Student: The target is a DUF1844 domain-containing protein from Mesoaciditogaceae, possibly just one domain of it: MMEEENKTDNSEEERSKIYLSPKELISLTFEIIEEKVWISMGLVSDTDGNLHRSKEDAKFLIDILLKMSEVMDQKFEKQEVLEIKNQLSNLQLNFVNQFKEQ

The starting binder is this nanobody: EVQLVESGGGQVETGGSLRLSCQASGSIQNASRMAWFRQRPGKEREFVATIYKLYGYITYGSSVKGRFTISRDNAKSTVYLQMNSLKPEDTAVYYCYAVRGPTDSWGQGTQVTVSS

Predicted structure:
């Protein structure tokens, strides 16, 4: 979503966004936390190139995202909320699969 | 199978410029984040730059800020690194990295050599 950086410009390369509205900041923060959940499940590397698997961290971050989604539900567009709910469901399913007592 | 293909490396004189490209294919297309890392001779791999798909949000490593520019073309699933004002200390193998949900991938690397 490139709305803040010359929305009408269809250049081949996307430019960096210099500033973010509060809504855009929350959306980006949600995505960054979601990535850290995948990292905490041991499925992808962290920014240091290492795996950092932790059930406790994954659970904590999922709980944070759930609380964020409750507030976001009141302010975000219906389609955006649907996408967030789908992302959360996928994270929760993978959490159960990754941390089964087996 | 996930593929990241870097290109654009080579030899350049101090003060010169190079542009690296990395194209993603397969399951890593539409990555939520793409990045460049580098490994200097005898050193550990270090962060160079990252760009998020969402809003094109970017961060840079302190040693390259102001000289390097990361960008991406989502339609081509390609990330670029424009390297200006190159110094001998920028000599390294540059690696492309991408992540999408529970999946990530590393490229094979492209050599950049900056001669004095």
């Amino acid at each position: 979503m490139m709305e803040e950086e010359n929305k009408t410009d269809n250049s081949e390369e996307e430019r960096s966004k210099i500033y973010l509205s509060p809504k855009e900041l929350i959306s980006l923060t949600f995505e960054i936390i979601e990535e850290k959940v995948w990292i905490s499940m041991g499925l992808v590397s962290d920014t240091d190139g290492n795996l950092h698997r932790s059930k406790e961290d994954a659970k904590f971050l999922i709980d944070i995202l759930l609380k964020m989604s409750e507030v976001m539900d009141q302010k975000f567009e219906k389609q955006e909320v649907l996408e967030i709910k789908n992302q959360l469901s996928n994270l929760q399913l993978n959490f159960v699969n990754q941390f089964k007592e087996q | 199978e996930v593929q990241l293909v870097e290109s654009g490396g080579g030899q350049v004189e101090t003060g010169g410029s190079l542009r690296l490209s990395c194209q993603a294919s397969g399951s890593i297309q539409n990555a939520s984040r793409m990045a460049w890392f580098r490994q200097r001779p005898g050193k550990e791999r270090e962060f160079v730059a990252t760009i998020y798909k969402l809003y094109g949000y970017i961060t840079y490593g302190s040693s390259v800020k102001g000289r390097f520019t990361i960008s991406r073309d989502n339609a081509k699933s390609t990330v670029y690194l424009q390297m200006n004002s190159l110094k001998p200390e920028d000599t390294a193998v540059y690696y492309c990295y991408a992540v999408r949900g529970p999946t990530d991938s590393w490229g094979q690397g492209t050599q950049v050599t900056v001669s004095s």

Where does it sit?

Tutor: It faces a helical stretch of the target from Glu24 to Trp38, flanked by loop residues around Glu12 to Leu20 and Leu43 to Gly49. Numbering is sequential along each chain, not by an antibody scheme. Nothing here is measured: the structures and the verdicts on them are all computed. Each round is compared with the template, the best design so far.

Student: What does Asp104→Glu in the binder's CDR3 do?

Tutor: The modelled interface improves, making this the template. Both acids touch the target's Val44 and hydrogen-bond to Ser45, including its backbone, but glutamate also packs against Ser45. Its extra reach probably suits this loop, although the pose shifts and the binder's Tyr97 loses its own bond to that backbone.

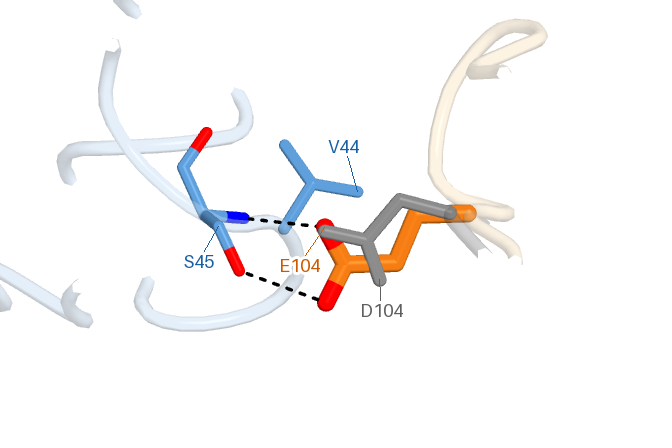
Asp104→Glu beside Val44 and Ser45, with the old side chain gray, the new one orange and target residues blue. These views use one predicted model apiece and draw its polar contacts as dashes; a bond that most other predictions lack is treated as absent in the text.

Student: And Ser32→Asp/Leu54→Pro, in CDR1 and CDR2?

Tutor: It ranks far worse, and the binder cannot be placed reliably. Ser32 only grazes the target's Glu31, while Leu54 lies against Ser27, Leu28 and Glu31. Charge repulsion or a proline-distorted loop could be responsible.

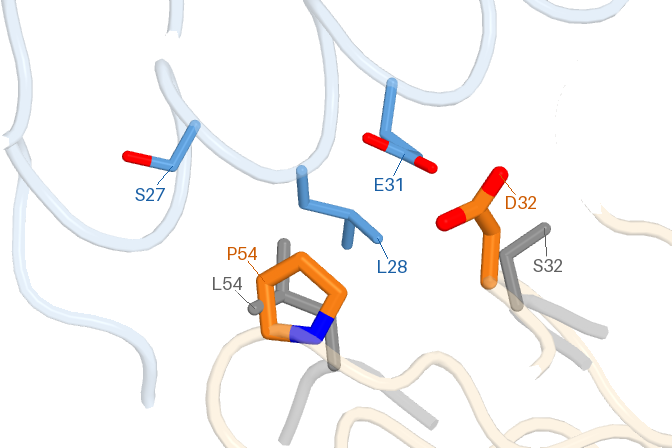
Leu54→Pro/Ser32→Asp with the target's Ser27, Leu28 and Glu31.

Student: What about Ser32→Asp/Tyr57→Thr?

Tutor: The modelled interface deteriorates sharply. Asp32 sits near the target's Glu31, acid beside acid. Thr57 still touches the target's Leu28, with less surface to offer than tyrosine, and the binder's Trp106 leaves Gly49 as the pose moves. Repulsion is plausible, but neither substitution is isolated.

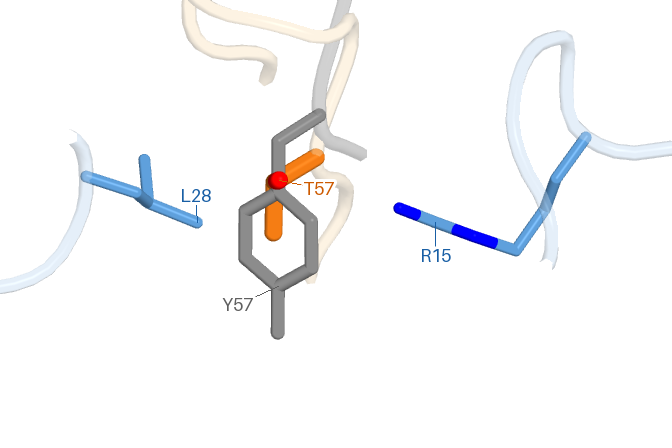
Tyr57→Thr with the target's Arg15 and Leu28.

Student: How does Gln29→Ser/Tyr52→Phe/Gly101→Pro fare?

Tutor: It ranks better and becomes the template. Position 29 has no lasting contact either way. Phe52 keeps tyrosine's packing on the target's Leu28 and Ile32 but loses the hydrogen bond to Glu35. Pro101 settles against Trp38 and Val44, which glycine only brushes. Proline may add nonpolar surface and stiffen CDR3, though credit belongs to the trio.

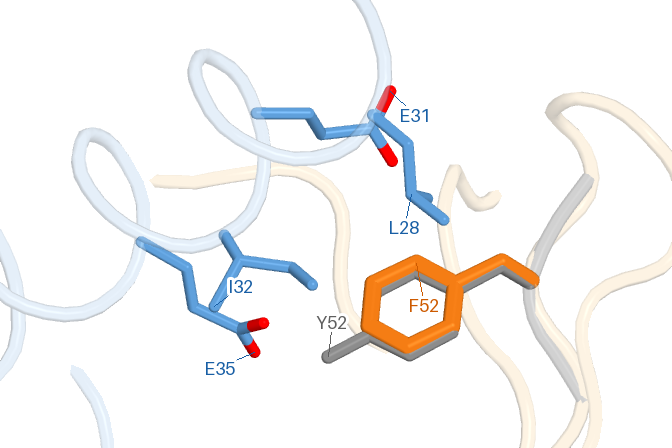
Tyr52→Phe near the target's Leu28, Glu31, Ile32 and Glu35, with the old binder laid onto the new pose.

Student: What happens with Gly56→Glu/Pro101→Lys?

Tutor: The result ranks much worse. Lys101 forms salt bridges with the target's Glu31 and Glu34 and still touches Trp38, but gives up Val44. Glu56 finds no partner, and the binder's Tyr55 slips off Leu20. Added salt bridges evidently do not guarantee a gain.

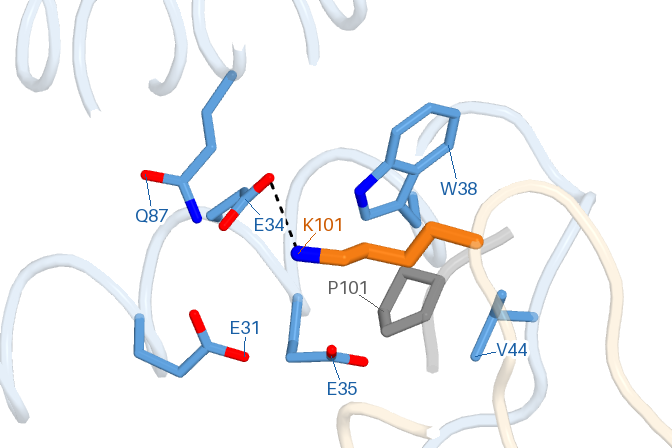
Pro101→Lys among the target's Glu31, Glu34, Trp38 and Val44.

Student: And Gly56→Asp/Ile58→Lys in CDR2?

Tutor: The ranking is essentially unchanged, so the template stays. The pose moves, but neither position holds a steady contact before or after, which may be why the charges are tolerated.

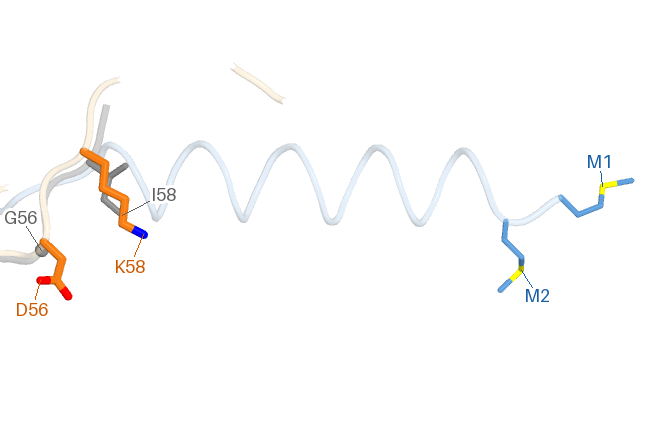
Ile58→Lys/Gly56→Asp with the target's Met1 and Met2.

Student: What does Thr103→Arg do in CDR3?

Tutor: The modelled interface deteriorates greatly. Threonine has no regular partner, and arginine just grazes the target's Val44. The binder's Glu104 loses its packing on Ser45, while Phe37 gains Gly49. These small changes don't explain so large a drop.

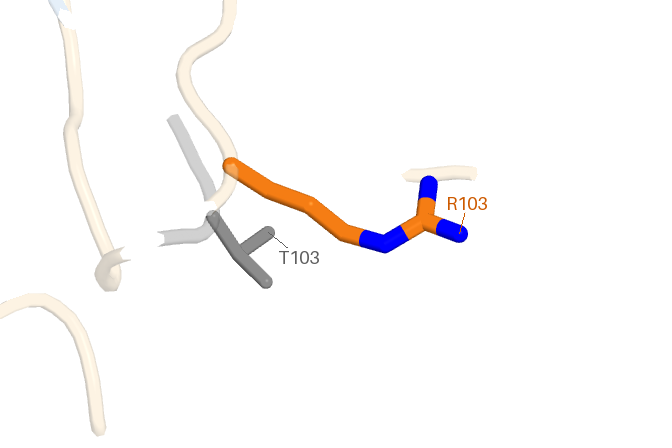
Thr103→Arg, with no target residue close enough to be drawn.

Student: How about Leu54→Glu/Gly56→Arg/Tyr97→Phe?

Tutor: That ranks far worse, with no dependable placement. Gly56 and Tyr97 have little contact in the template. Replacing Leu54 puts an acid where the target presents greasy Leu28 and acidic Glu31, a likely mismatch, though the other substitutions may contribute.

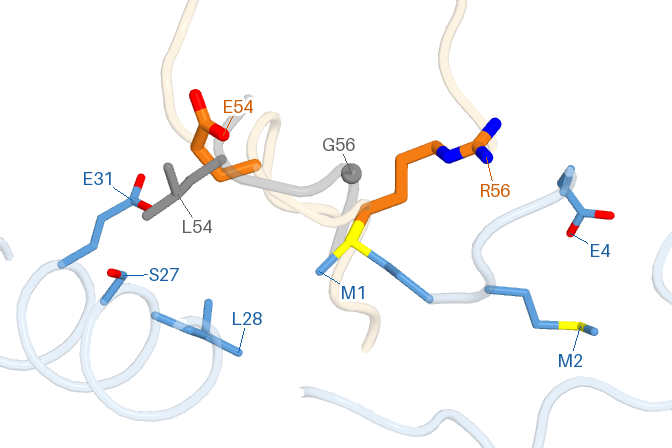
Leu54→Glu/Gly56→Arg with target residues including Ser27, Leu28 and Glu31.

Student: And Ser32→Gln/Phe52→Ser/Glu104→Ser?

Tutor: The modelled interface deteriorates badly, and the pose becomes uncertain. Serine is probably too small to replace either Phe52 on the target's Leu28 and Ile32 or Glu104 on Val44 and Ser45. Any effect of Gln32 is hidden among these changes.

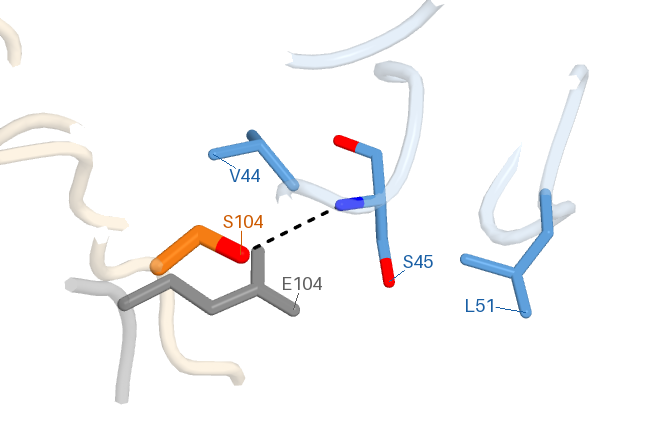
Glu104→Ser beside the target's Val44, Ser45 and Leu51.

Student: What comes of Asn30→Asp/Gly56→Ser/Ile58→Lys?

Tutor: It ranks much worse, although none of these positions steadily touches the target before or after. The pose shifts, and the binder's Pro101 and Glu104 lose packing on Val44 and Ser45, respectively. The effect seems indirect, and its source is unclear.

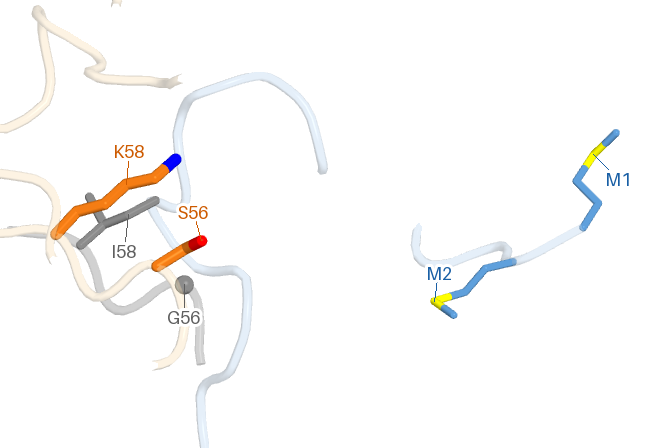
Ile58→Lys/Gly56→Ser with the target's Met1 and Met2.

Student: What about Gly56→Gln/Tyr97→Pro/Glu104→Lys?

Tutor: This ranks far worse too, and no convincing complex emerges. Lysine cannot accept hydrogen bonds from the target's Ser45 as glutamate can, and proline at 97 could disturb the strand leading into CDR3. Gln56 may also play a part.

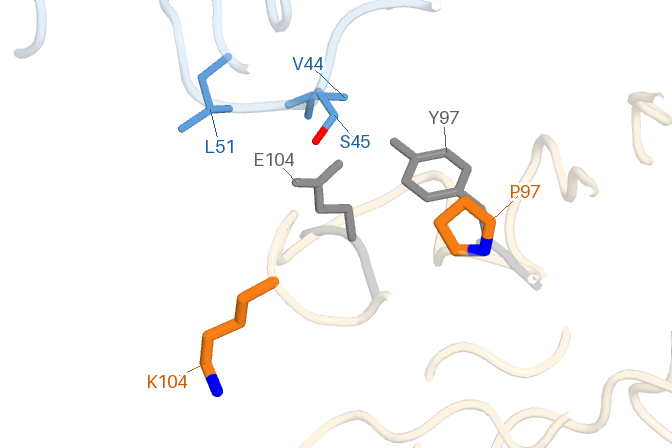
Glu104→Lys/Tyr97→Pro near the target's Val44, Ser45 and Leu51, with the variant laid onto the earlier design's pose.

Student: And Leu54→His alone?

Tutor: The modelled interface deteriorates steeply. Histidine keeps contact with the target's Glu31 but loses Ser27 and Leu28, and the pose shifts. This single substitution suggests that leucine's nonpolar shape fits the helix better than a polar ring, consistent with the proline and glutamate rounds.

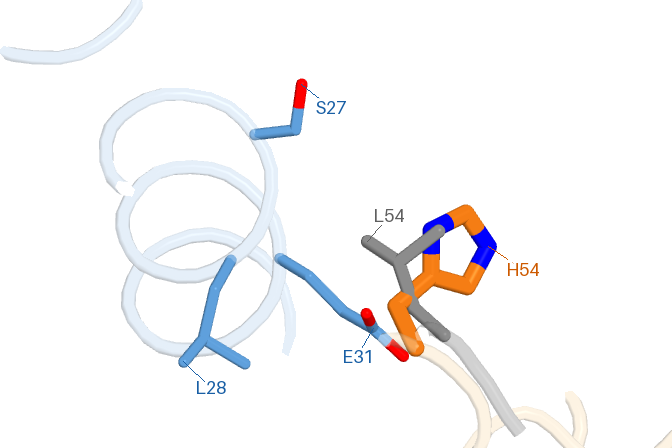
Leu54→His with the target's Ser27, Leu28 and Glu31.

Student: What does Gly56→Tyr do?

Tutor: It ranks far worse. Tyrosine packs against the target's Arg15 where glycine has no steady contact, so the contacts don't account for the loss. The loop may be sensitive to what replaces glycine, although the variant with aspartate holds level.

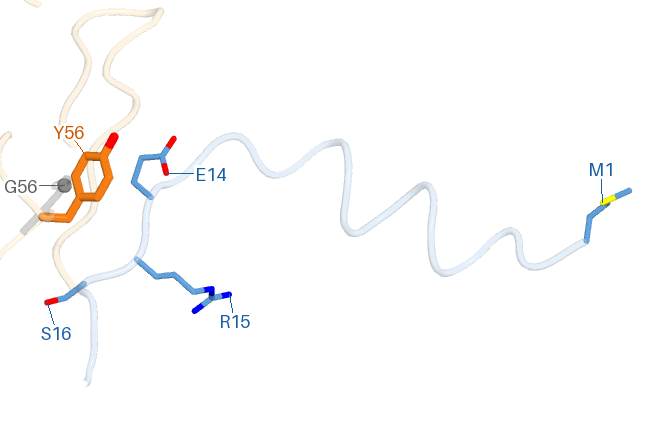
Gly56→Tyr near the target's Glu14, Arg15 and Ser16.

Student: How does Arg33→Met/Pro101→Tyr turn out?

Tutor: The modelled interface deteriorates severely, leaving no trustworthy pose. Methionine cannot reproduce the salt bridge from CDR1's Arg33 to the target's Glu35, and tyrosine may be too bulky for proline's place against Trp38 and Val44.

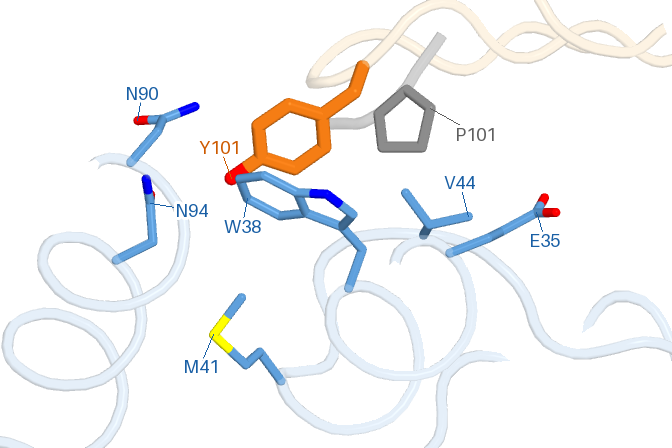
Pro101→Tyr near the target's Glu35, Trp38 and Val44, with the variant laid onto the earlier design's pose.

Student: And Tyr55→Arg/Tyr57→Phe/Val99→Ala?

Tutor: Together they rank much worse. Tyr55 spreads over the target's Leu20, Glu24, Ser27 and Leu28, whereas arginine offers just a salt bridge to Glu24. Phe57 loses Leu28, while Ala99 still touches Val44. Despite new hydrogen bonds elsewhere in the shifted pose, the lost packing probably costs more.

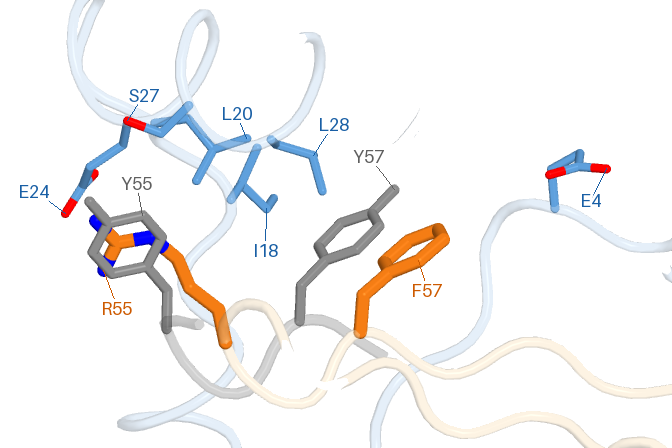
Tyr55→Arg/Tyr57→Phe with target residues including Leu20, Glu24, Ser27 and Leu28.

Student: What about Arg33→Trp/Ile51→Thr/Pro101→Asn?

Tutor: It ranks far worse, and the binder's position is unresolved. Ile51 has no steady contact to lose, but the charge facing the target's Glu35 is gone, as is the proline against Trp38. Both rounds replacing Arg33 also replace Pro101, so their roles cannot be separated.

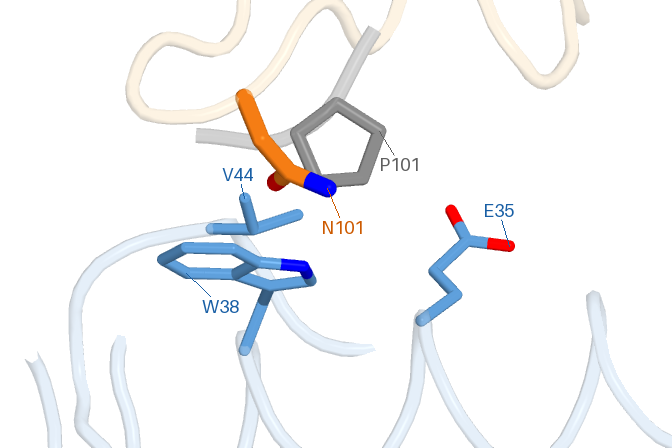
Pro101→Asn near the target's Glu35, Trp38 and Val44, with the variant laid onto the earlier design's pose.

Student: And Ile51→Val by itself?

Tutor: The modelled interface holds about level, and the template stays. Both side chains are branched and nonpolar, and neither steadily engages the target.

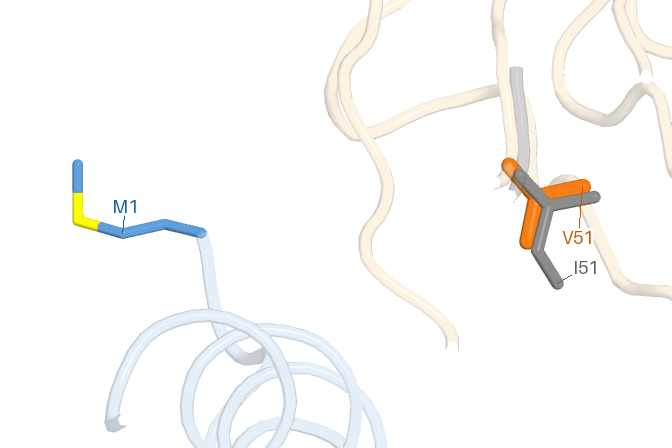
Ile51→Val with the target's Met1.

Student: What happens with Phe52→Arg/Thr103→Arg?

Tutor: The modelled interface improves, and this becomes the template. Arg52 gives up phenylalanine's contact with the target's Leu28 but keeps Ile32 and forms salt bridges with Glu31 and Glu35. Arg103 again just brushes Val44, while the binder's Leu54 loses Ser27 and Pro101 loses Val44. Since Thr103→Arg alone ranks far worse, Arg52 is the likelier source of the gain, though it never appears without Arg103.

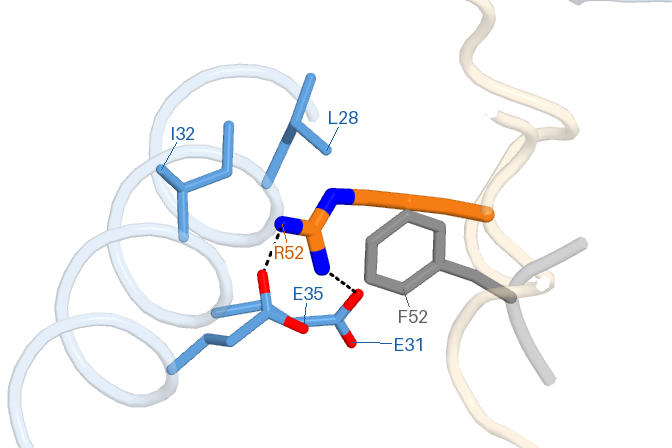
Phe52→Arg among the target's Leu28, Glu31, Ile32 and Glu35.

Student: And Arg52→Tyr/Gly56→Ser?

Tutor: That ranks far worse. Tyr52 regains the target's Leu28 but trades the salt bridges for a hydrogen bond to Glu35. Gly56, whose backbone hydrogen-bonds to the target's Ser16 in this template, becomes a serine that only skims Arg15, Ser16 and Lys17. Either loss could matter.

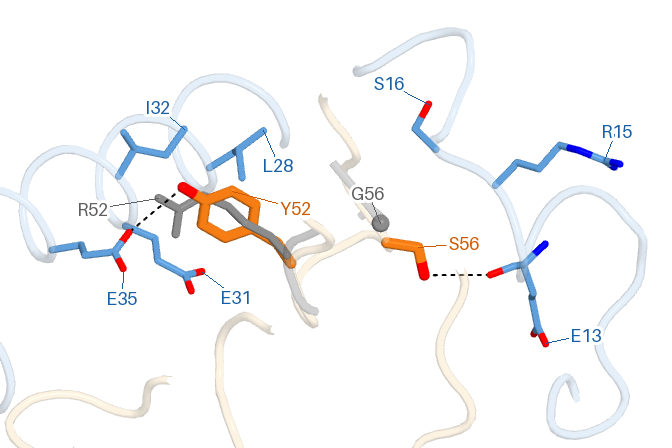
Arg52→Tyr/Gly56→Ser with target residues including Ser16, Leu28, Glu31, Ile32 and Glu35.

Student: Which design is best overall?

Tutor: The one carrying Gln29→Ser/Tyr52→Arg/Gly101→Pro/Thr103→Arg/Asp104→Glu relative to the start. It ranks far better than the starting nanobody, and its predicted interface is confident, though real binding remains unknown.

Its sequence is: EVQLVESGGGQVETGGSLRLSCQASGSISNASRMAWFRQRPGKEREFVATIRKLYGYITYGSSVKGRFTISRDNAKSTVYLQMNSLKPEDTAVYYCYAVRPPRESWGQGTQVTVSS

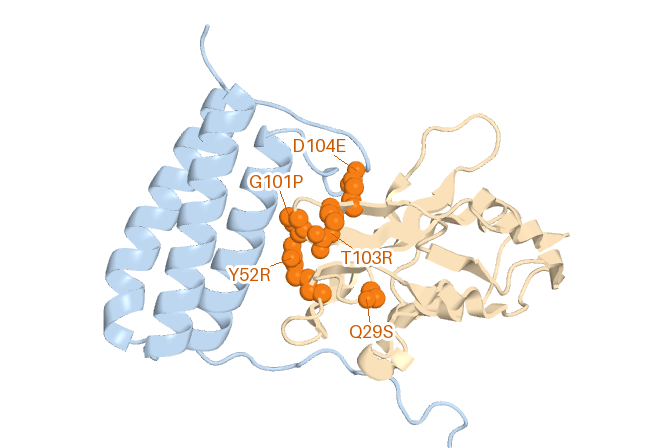
The final complex, with the target pale blue, the binder pale orange and side chains that differ from the start as orange spheres.

Student: So what does this target want from a binder?

Tutor: The predictions favor positive charge facing the target's Glu31 and Glu35, supplied by the binder's Arg33 and Arg52. Beside that, they favor nonpolar and aromatic packing around the target's Leu28, from Leu54, Tyr55 and Tyr57. In CDR3, the favored design sets compact Pro101 and Pro102 against the target's Trp38, Val99 against Val44, and a long hydrogen-bond acceptor, Glu104, at Ser45. Glycine is the safest choice at binder position 56, near the target's Ser16.

The predictions argue against polar replacements for Leu54 and bulk at 56. Less certainly, because those substitutions come in groups, they discourage an acid at 32 near the target's Glu31, removing Arg33 or Pro101, and trading broad packing for a salt bridge.